Q: What is the target?

A: An acyl carrier protein from Acidobacteriota, or possibly one domain of it.

Q: The binder is a nanobody, numbered sequentially along its chain, and these are the sequences.

Target: MSESVSPEVLTRVLRTLAETQKLPFEQVTPEATFEQLNIDSLDGINILFALENEFDINIPDESARLVRNVRQLAEGVQKLINEKPAPAA

Starting nanobody: QVQLVESGGGLVQAGGSLRLSCAASGNISAYLTYGWYRQTPGSQRELVATIFIDRNTGAGNTNYVDSVKGRFTISGDNAKNTVYLQMSSLKPEDTAVYYCNLLDFDAEVDKYYPYWGQGTQVTVSS

Modelled complex:
Amino acid sequence: MSESVSPEVLTRVLRTLAETQKLPFEQVTPEATFEQLNIDSLDGINILFALENEFDINIPDESARLVRNVRQLAEGVQKLINEKPAPAA
Amino acid sequence: QVQLVESGGGLVQAGGSLRLSCAASGNISAYLTYGWYRQTPGSQRELVATIFIDRNTGAGNTNYVDSVKGRFTISGDNAKNTVYLQMSSLKPEDTAVYYCNLLDFDAEVDKYYPYWGQGTQVTVSS
């Protein structure tokens, strides 16, 4: 069963999205949809790269296509973090 | 109401070190994501480093932009509601106004609240 997103992951996703898109923090809420934030497909690619770097994960394109708002994005990121192998060091 | 007060800026020669502080006062929640940003005139403010702090369990993950990795360290003191940016091996291109940002997440109402300090000047001379 998928785990709920932790406050740490949620807030880091919110900050990453706001930074990548140059959006005011007030607009980037967990319930905000990508449509409401005017995030197009090119913006989406940039956001995914930023999240991969922020969390040191790989985000498959297929998983990203099912995400419609910030909370769902954060939940997906949490799942990928939980599935990540332990670091070599 | 939360207030952030930066301190520790100043003039330093290249290769030197500075430690910036960001003290938070007021009614802060349990889940805090601090960020240090910097800005030069005519440019957009840019992120430098972040730290997540769960006040109940202690500090969590930190992150850095590539240009400061290995030179800057962000840390927190949960008892003092303060975060620090230790800057070492400073370069003239590190010259900027440094701002502290806090995203204070209130999980009970599912909202976060952004706060900014007024900034502290760091000047690195060659």

Where is the site?

A: Mainly along the target helix running from Pro7 through Arg15 to Glu19, and around nearby Phe25. All structures and outcomes here are computed predictions, not measurements.

Q: With Y112M, would you expect a stronger or weaker binder?

A: Stronger, so it becomes the current lead. In CDR3, Tyr112 lies against target Leu14 and Val28 and hydrogen-bonds to the backbone of Phe25 and Val28. Methionine gives up those bonds and rests on Leu14 and Phe25, suggesting that a flexible, nonpolar fit matters more here.

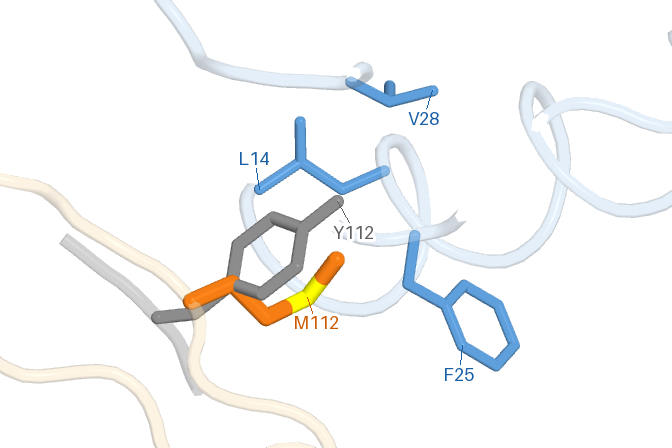
Y112M near target Leu14, Phe25 and Val28, with the old side chain gray, the new one orange and target residues blue. The close-ups each come from a single predicted structure, whose polar contacts are dashed; only those that persist from model to model count as bonds in the text.

Q: Is the L103Y mutant predicted to retain less affinity than the current lead?

A: Yes, less. Like leucine, this CDR3 tyrosine touches target Arg15 and Phe25, and it adds a hydrogen bond to Glu19. But binder Thr33 and Asn101 lose their bonds to Arg15, so the ring may crowd its neighbours.

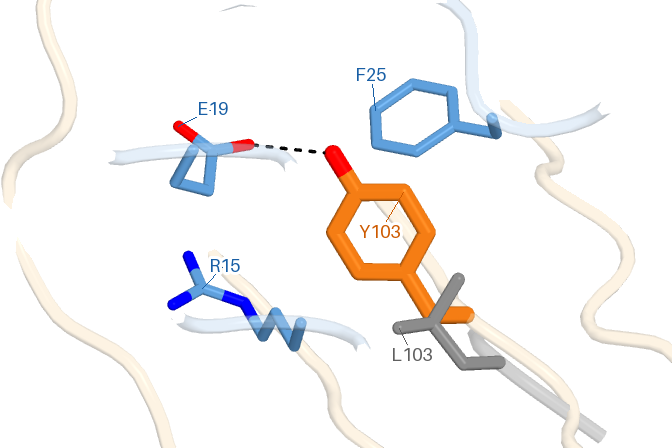
L103Y near target Arg15, Glu19 and Phe25.

Q: How does F105M alter predicted recognition of the target?

A: It worsens. Either side chain at this CDR3 position meets target Leu10 and Thr11, so the contacts leave the drop unexplained.

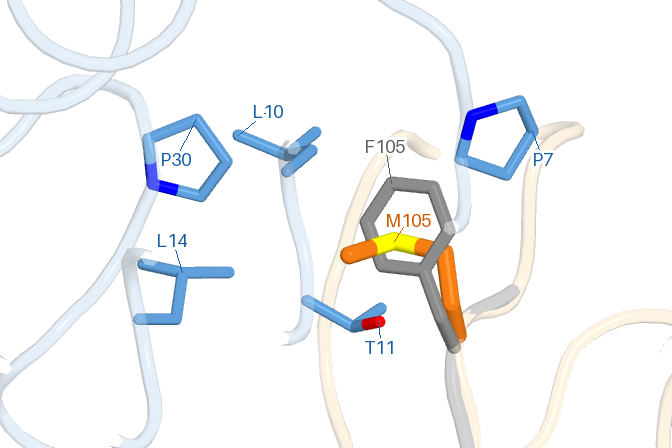
F105M near target Leu10 and Thr11.

Q: Would T33W be expected to strengthen or weaken binding?

A: Weaken it greatly. Thr33, in CDR1, hydrogen-bonds to target Thr11 and makes a backbone-mediated bond with Arg15. With tryptophan, no reliable complex emerges, perhaps for lack of room.

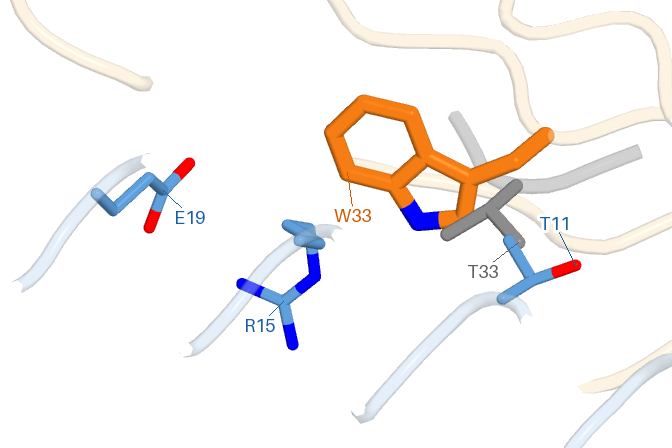
T33W near target Thr11 and Arg15.

Q: Does F52P lower the predicted affinity?

A: Yes, sharply, and the binder's placement becomes uncertain. Phe52, in CDR2, covers target Pro7 and Glu8. Proline lacks that broad face and may distort the backbone.

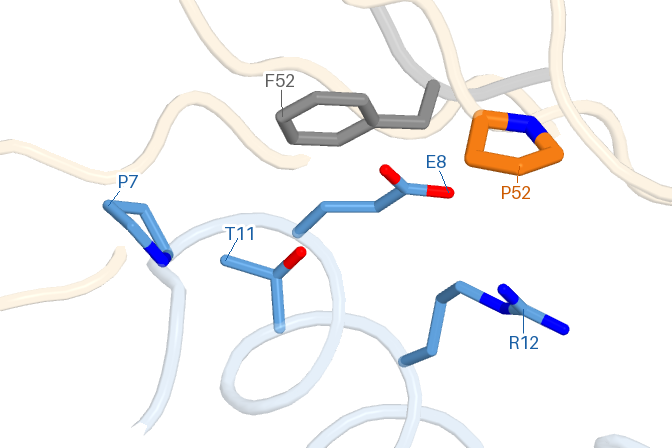
F52P near target Pro7 and Glu8.

Q: What does F52W do to modelled recognition?

A: It worsens. Tryptophan keeps target Glu8 but loses Pro7, while binder Asn61 loses a backbone bond with Glu8 and contact with Arg12. The larger ring seems to fit less well.

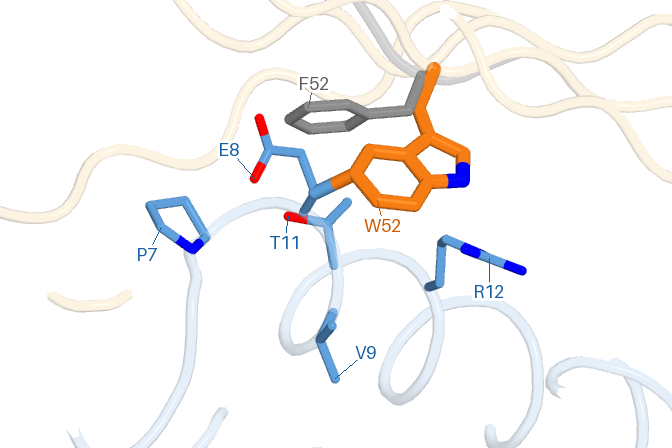
F52W near target Pro7, Glu8 and Arg12.

Q: Is T33D predicted to bind more strongly or more weakly?

A: Much more strongly, and it joins Y112M in the current lead. Aspartate replaces threonine's hydrogen bond to target Thr11 with packing, and forms a salt bridge with Arg15. A compact negative group facing that positive charge probably explains the gain. Binder Phe52 also trades target Pro7 for Thr11 and Arg12.

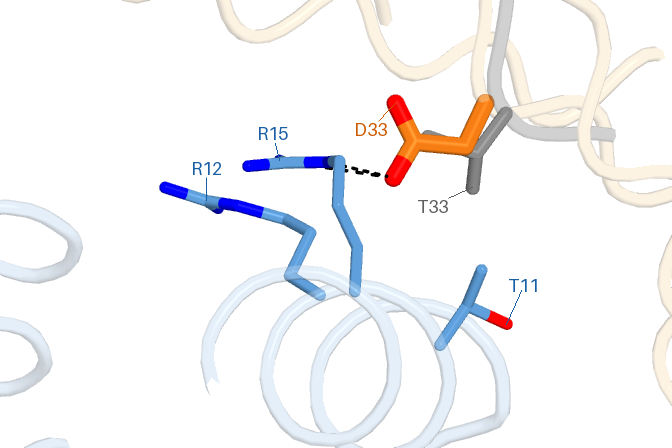
T33D near target Thr11, Arg12 and Arg15.

Q: Does F52G hold less predicted affinity than this lead?

A: Yes, far less, with no dependable binding arrangement. Phe52 now spans target Glu8, Thr11 and Arg12, and glycine has no side chain to cover them.

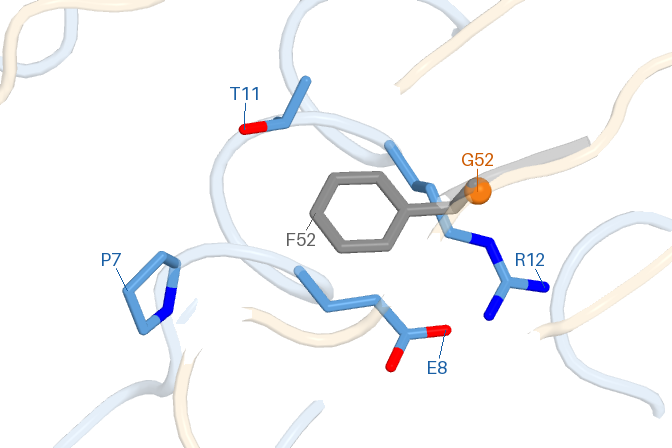
F52G near target Glu8, Thr11 and Arg12, shown as an overlay.

Q: How does F52Y affect predicted recognition?

A: It worsens greatly, and the model cannot settle on a complex. Tyrosine adds only a hydroxyl, but the ring's place against target Glu8, Thr11 and Arg12 may be too snug for it.

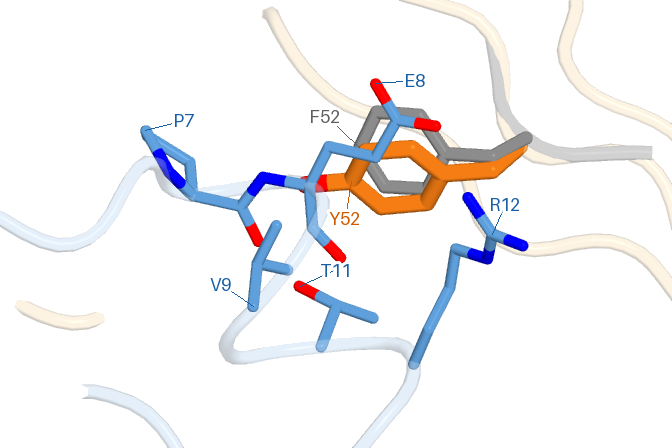
F52Y near target Glu8, Thr11 and Arg12, shown as an overlay.

Q: With D110Y, is the modelled binder stronger or weaker?

A: Much weaker. Asp110, in CDR3, forms a salt bridge with target Arg71. Tyrosine hydrogen-bonds to Arg71 and lies against it, Leu10 and Pro30, but the added contact apparently cannot replace the charge pair. Binder Phe52 also slips off target Thr11 and Arg12.

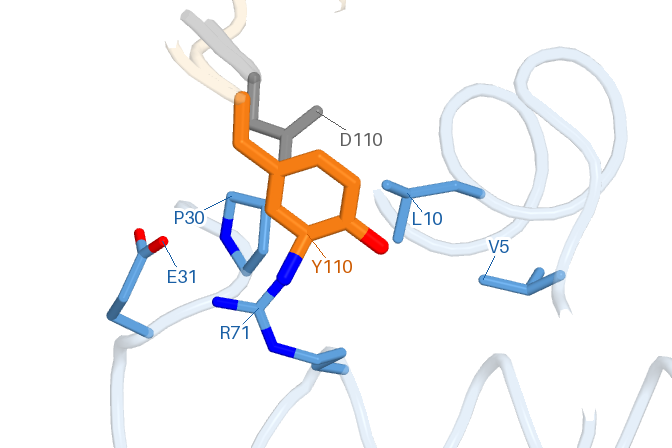
D110Y near target Leu10, Pro30 and Arg71.

Q: Would M112R be expected to retain less affinity?

A: Yes, far less, and no convincing complex forms. Methionine sits on target Leu14 and Phe25, a greasy patch likely to suit a charged group poorly.

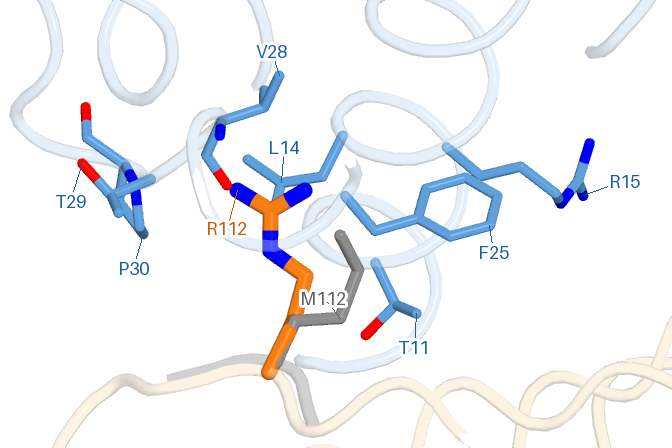
M112R near target Leu14 and Phe25, shown as an overlay.

Q: How does Y31W change recognition in the model?

A: It worsens markedly. Both rings at this CDR1 position touch target Pro7, though binder Phe105 loses target Thr11. That small difference hardly accounts for so large a drop.

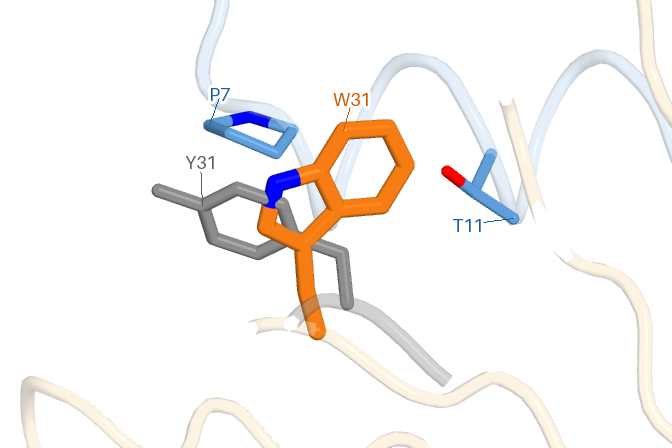
Y31W near target Pro7 and Thr11.

Q: Would Y31E give stronger or weaker predicted binding?

A: Much weaker. Glutamate still reaches target Pro7, but binder Phe52 loses target Thr11 and binder Phe105 loses Pro7. A charged chain is probably a poor substitute for tyrosine's flat face against proline.

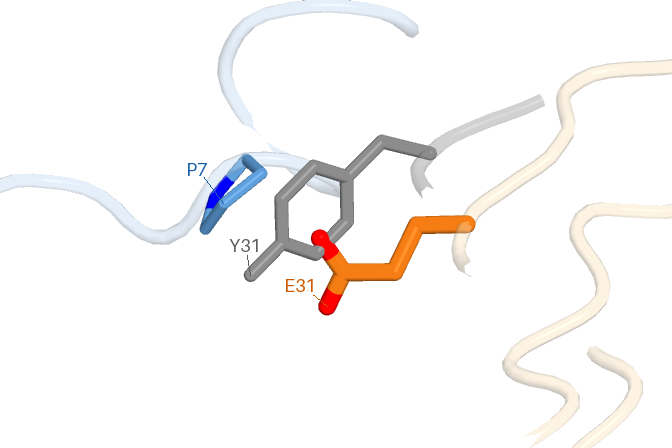
Y31E near target Pro7.

Q: Does F105M, made on the current lead, retain less predicted affinity?

A: No, it holds more, and the change is carried forward. Phenylalanine here touches target Pro7, Leu10, Thr11 and Leu14. Methionine keeps only Leu10 and Thr11, but binder Ala107 now reaches target Pro7 and binder Asp110 reaches Leu10, so the loop may settle better. The same change was unfavorable before T33D, so its value appears to depend on that background.

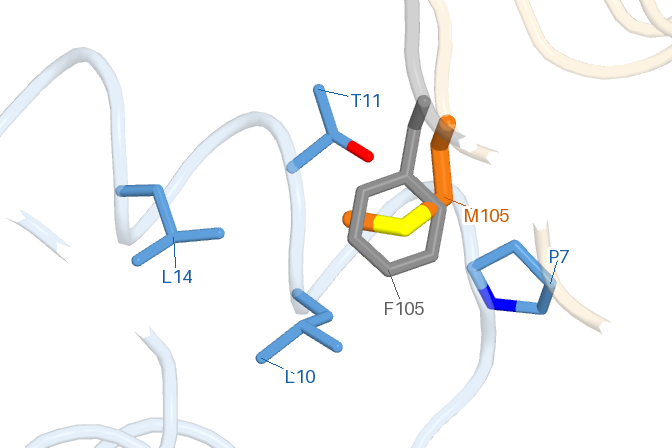
F105M near target Pro7, Leu10, Thr11 and Leu14.

Q: What happens to predicted recognition with M105N?

A: It worsens greatly. Asparagine makes no lasting target contact, the binder shifts, and its Ala107, Asp110 and Met112 each lose a contact. A short polar side chain seems unable to replace methionine against target Leu10 and Thr11.

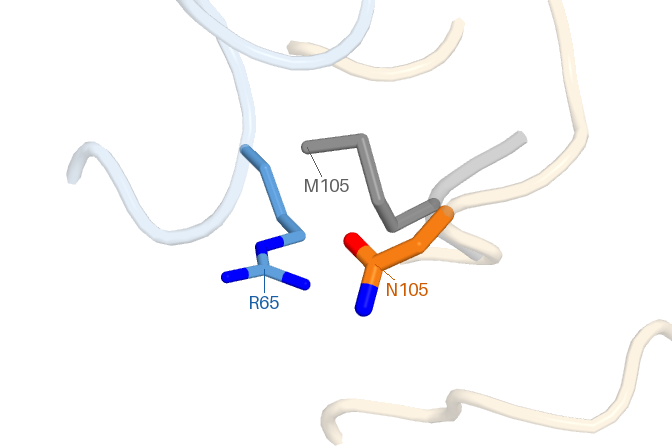
M105N near target Arg65, shown as an overlay.

Q: On this lead, would you expect L103Y to bind more strongly or more weakly?

A: Much more weakly. Tyrosine again bonds to target Glu19 and touches Arg15, but loses Phe25. Binder Asp33 and Tyr37 also lose hydrogen bonds with Arg15. In both backgrounds, the ring appears to disturb the bonds around that arginine.

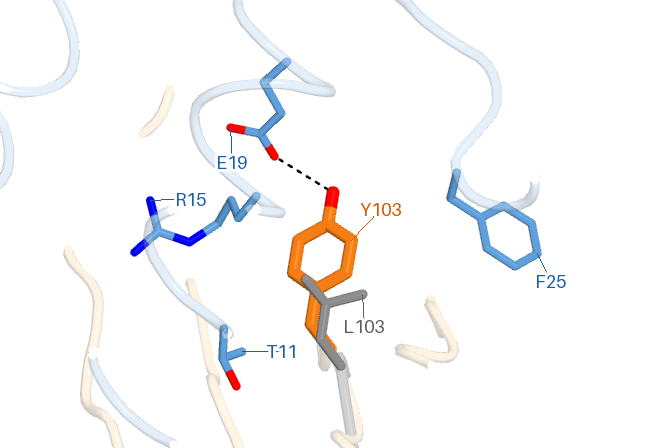
L103Y near target Arg15, Glu19 and Phe25.

Q: Is L103S predicted to keep less affinity?

A: Yes, far less, leaving no trustworthy placement. Serine is probably too small and polar to fill leucine's space against target Arg15 and Phe25.

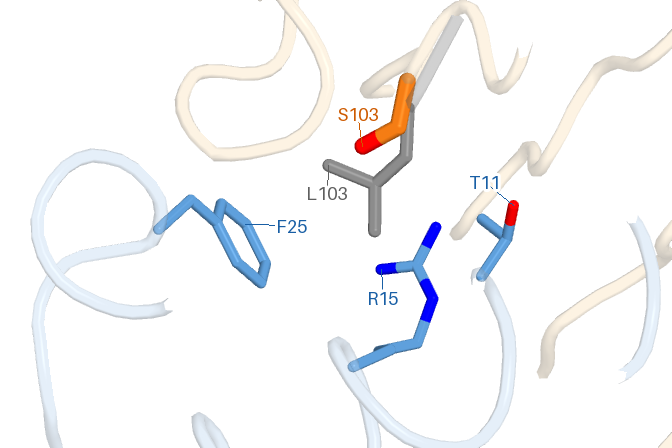
L103S near target Arg15 and Phe25, shown as an overlay.

Q: How does Y31D alter computed recognition?

A: It worsens severely. Aspartate loses tyrosine's hold on target Pro7, and the binder moves, with its Met105, Ala107 and Asp110 each shedding a contact. Tyrosine may help position this edge of the interface.

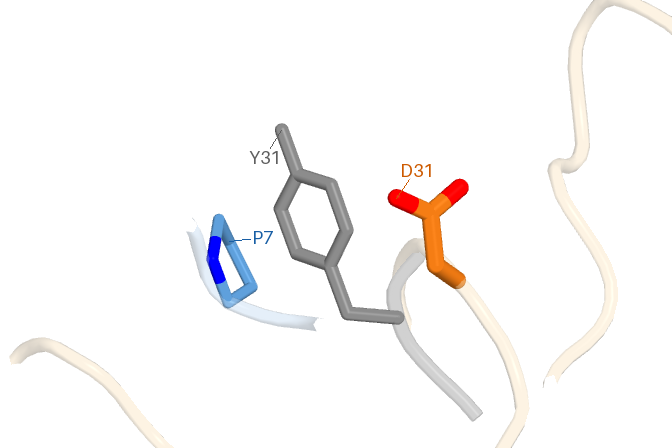
Y31D near target Pro7.

Q: Which design is best overall?

A: The one carrying T33D+F105M+Y112M. Its interface is confidently modelled, and it is predicted to bind far better than the starting nanobody.

Final sequence: QVQLVESGGGLVQAGGSLRLSCAASGNISAYLDYGWYRQTPGSQRELVATIFIDRNTGAGNTNYVDSVKGRFTISGDNAKNTVYLQMSSLKPEDTAVYYCNLLDMDAEVDKMYPYWGQGTQVTVSS

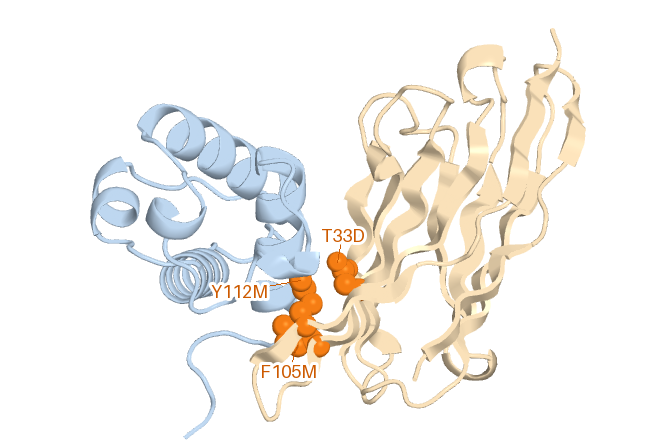
The whole final complex, with the target pale blue, the binder pale orange and side chains that differ from the start as orange spheres.

Q: What does this target want from a binder?

A: The predictions favor acidic partners for two target arginines: binder Asp33 for Arg15 and Asp110 for Arg71. Binder Tyr37 and Asn101 add hydrogen bonds to Arg15.

Around those pairs, they favor well-sized nonpolar side chains: binder Leu103 against target Arg15 and Phe25, Met112 against Leu14 and Phe25, and, once Asp33 is present, Met105 against Leu10 and Thr11. Near the start of the target helix, binder Tyr31 on Pro7 and Phe52 on Glu8 outperform every replacement tried, even other aromatics.

They disfavor bulky rings at binder positions 33, 103 and 110, acids at 31, arginine at 112, small polar residues at 103 and 105, and glycine or proline at 52. An extra hydrogen bond is a poor trade when it costs a salt bridge or unsettles the bonds around target Arg15.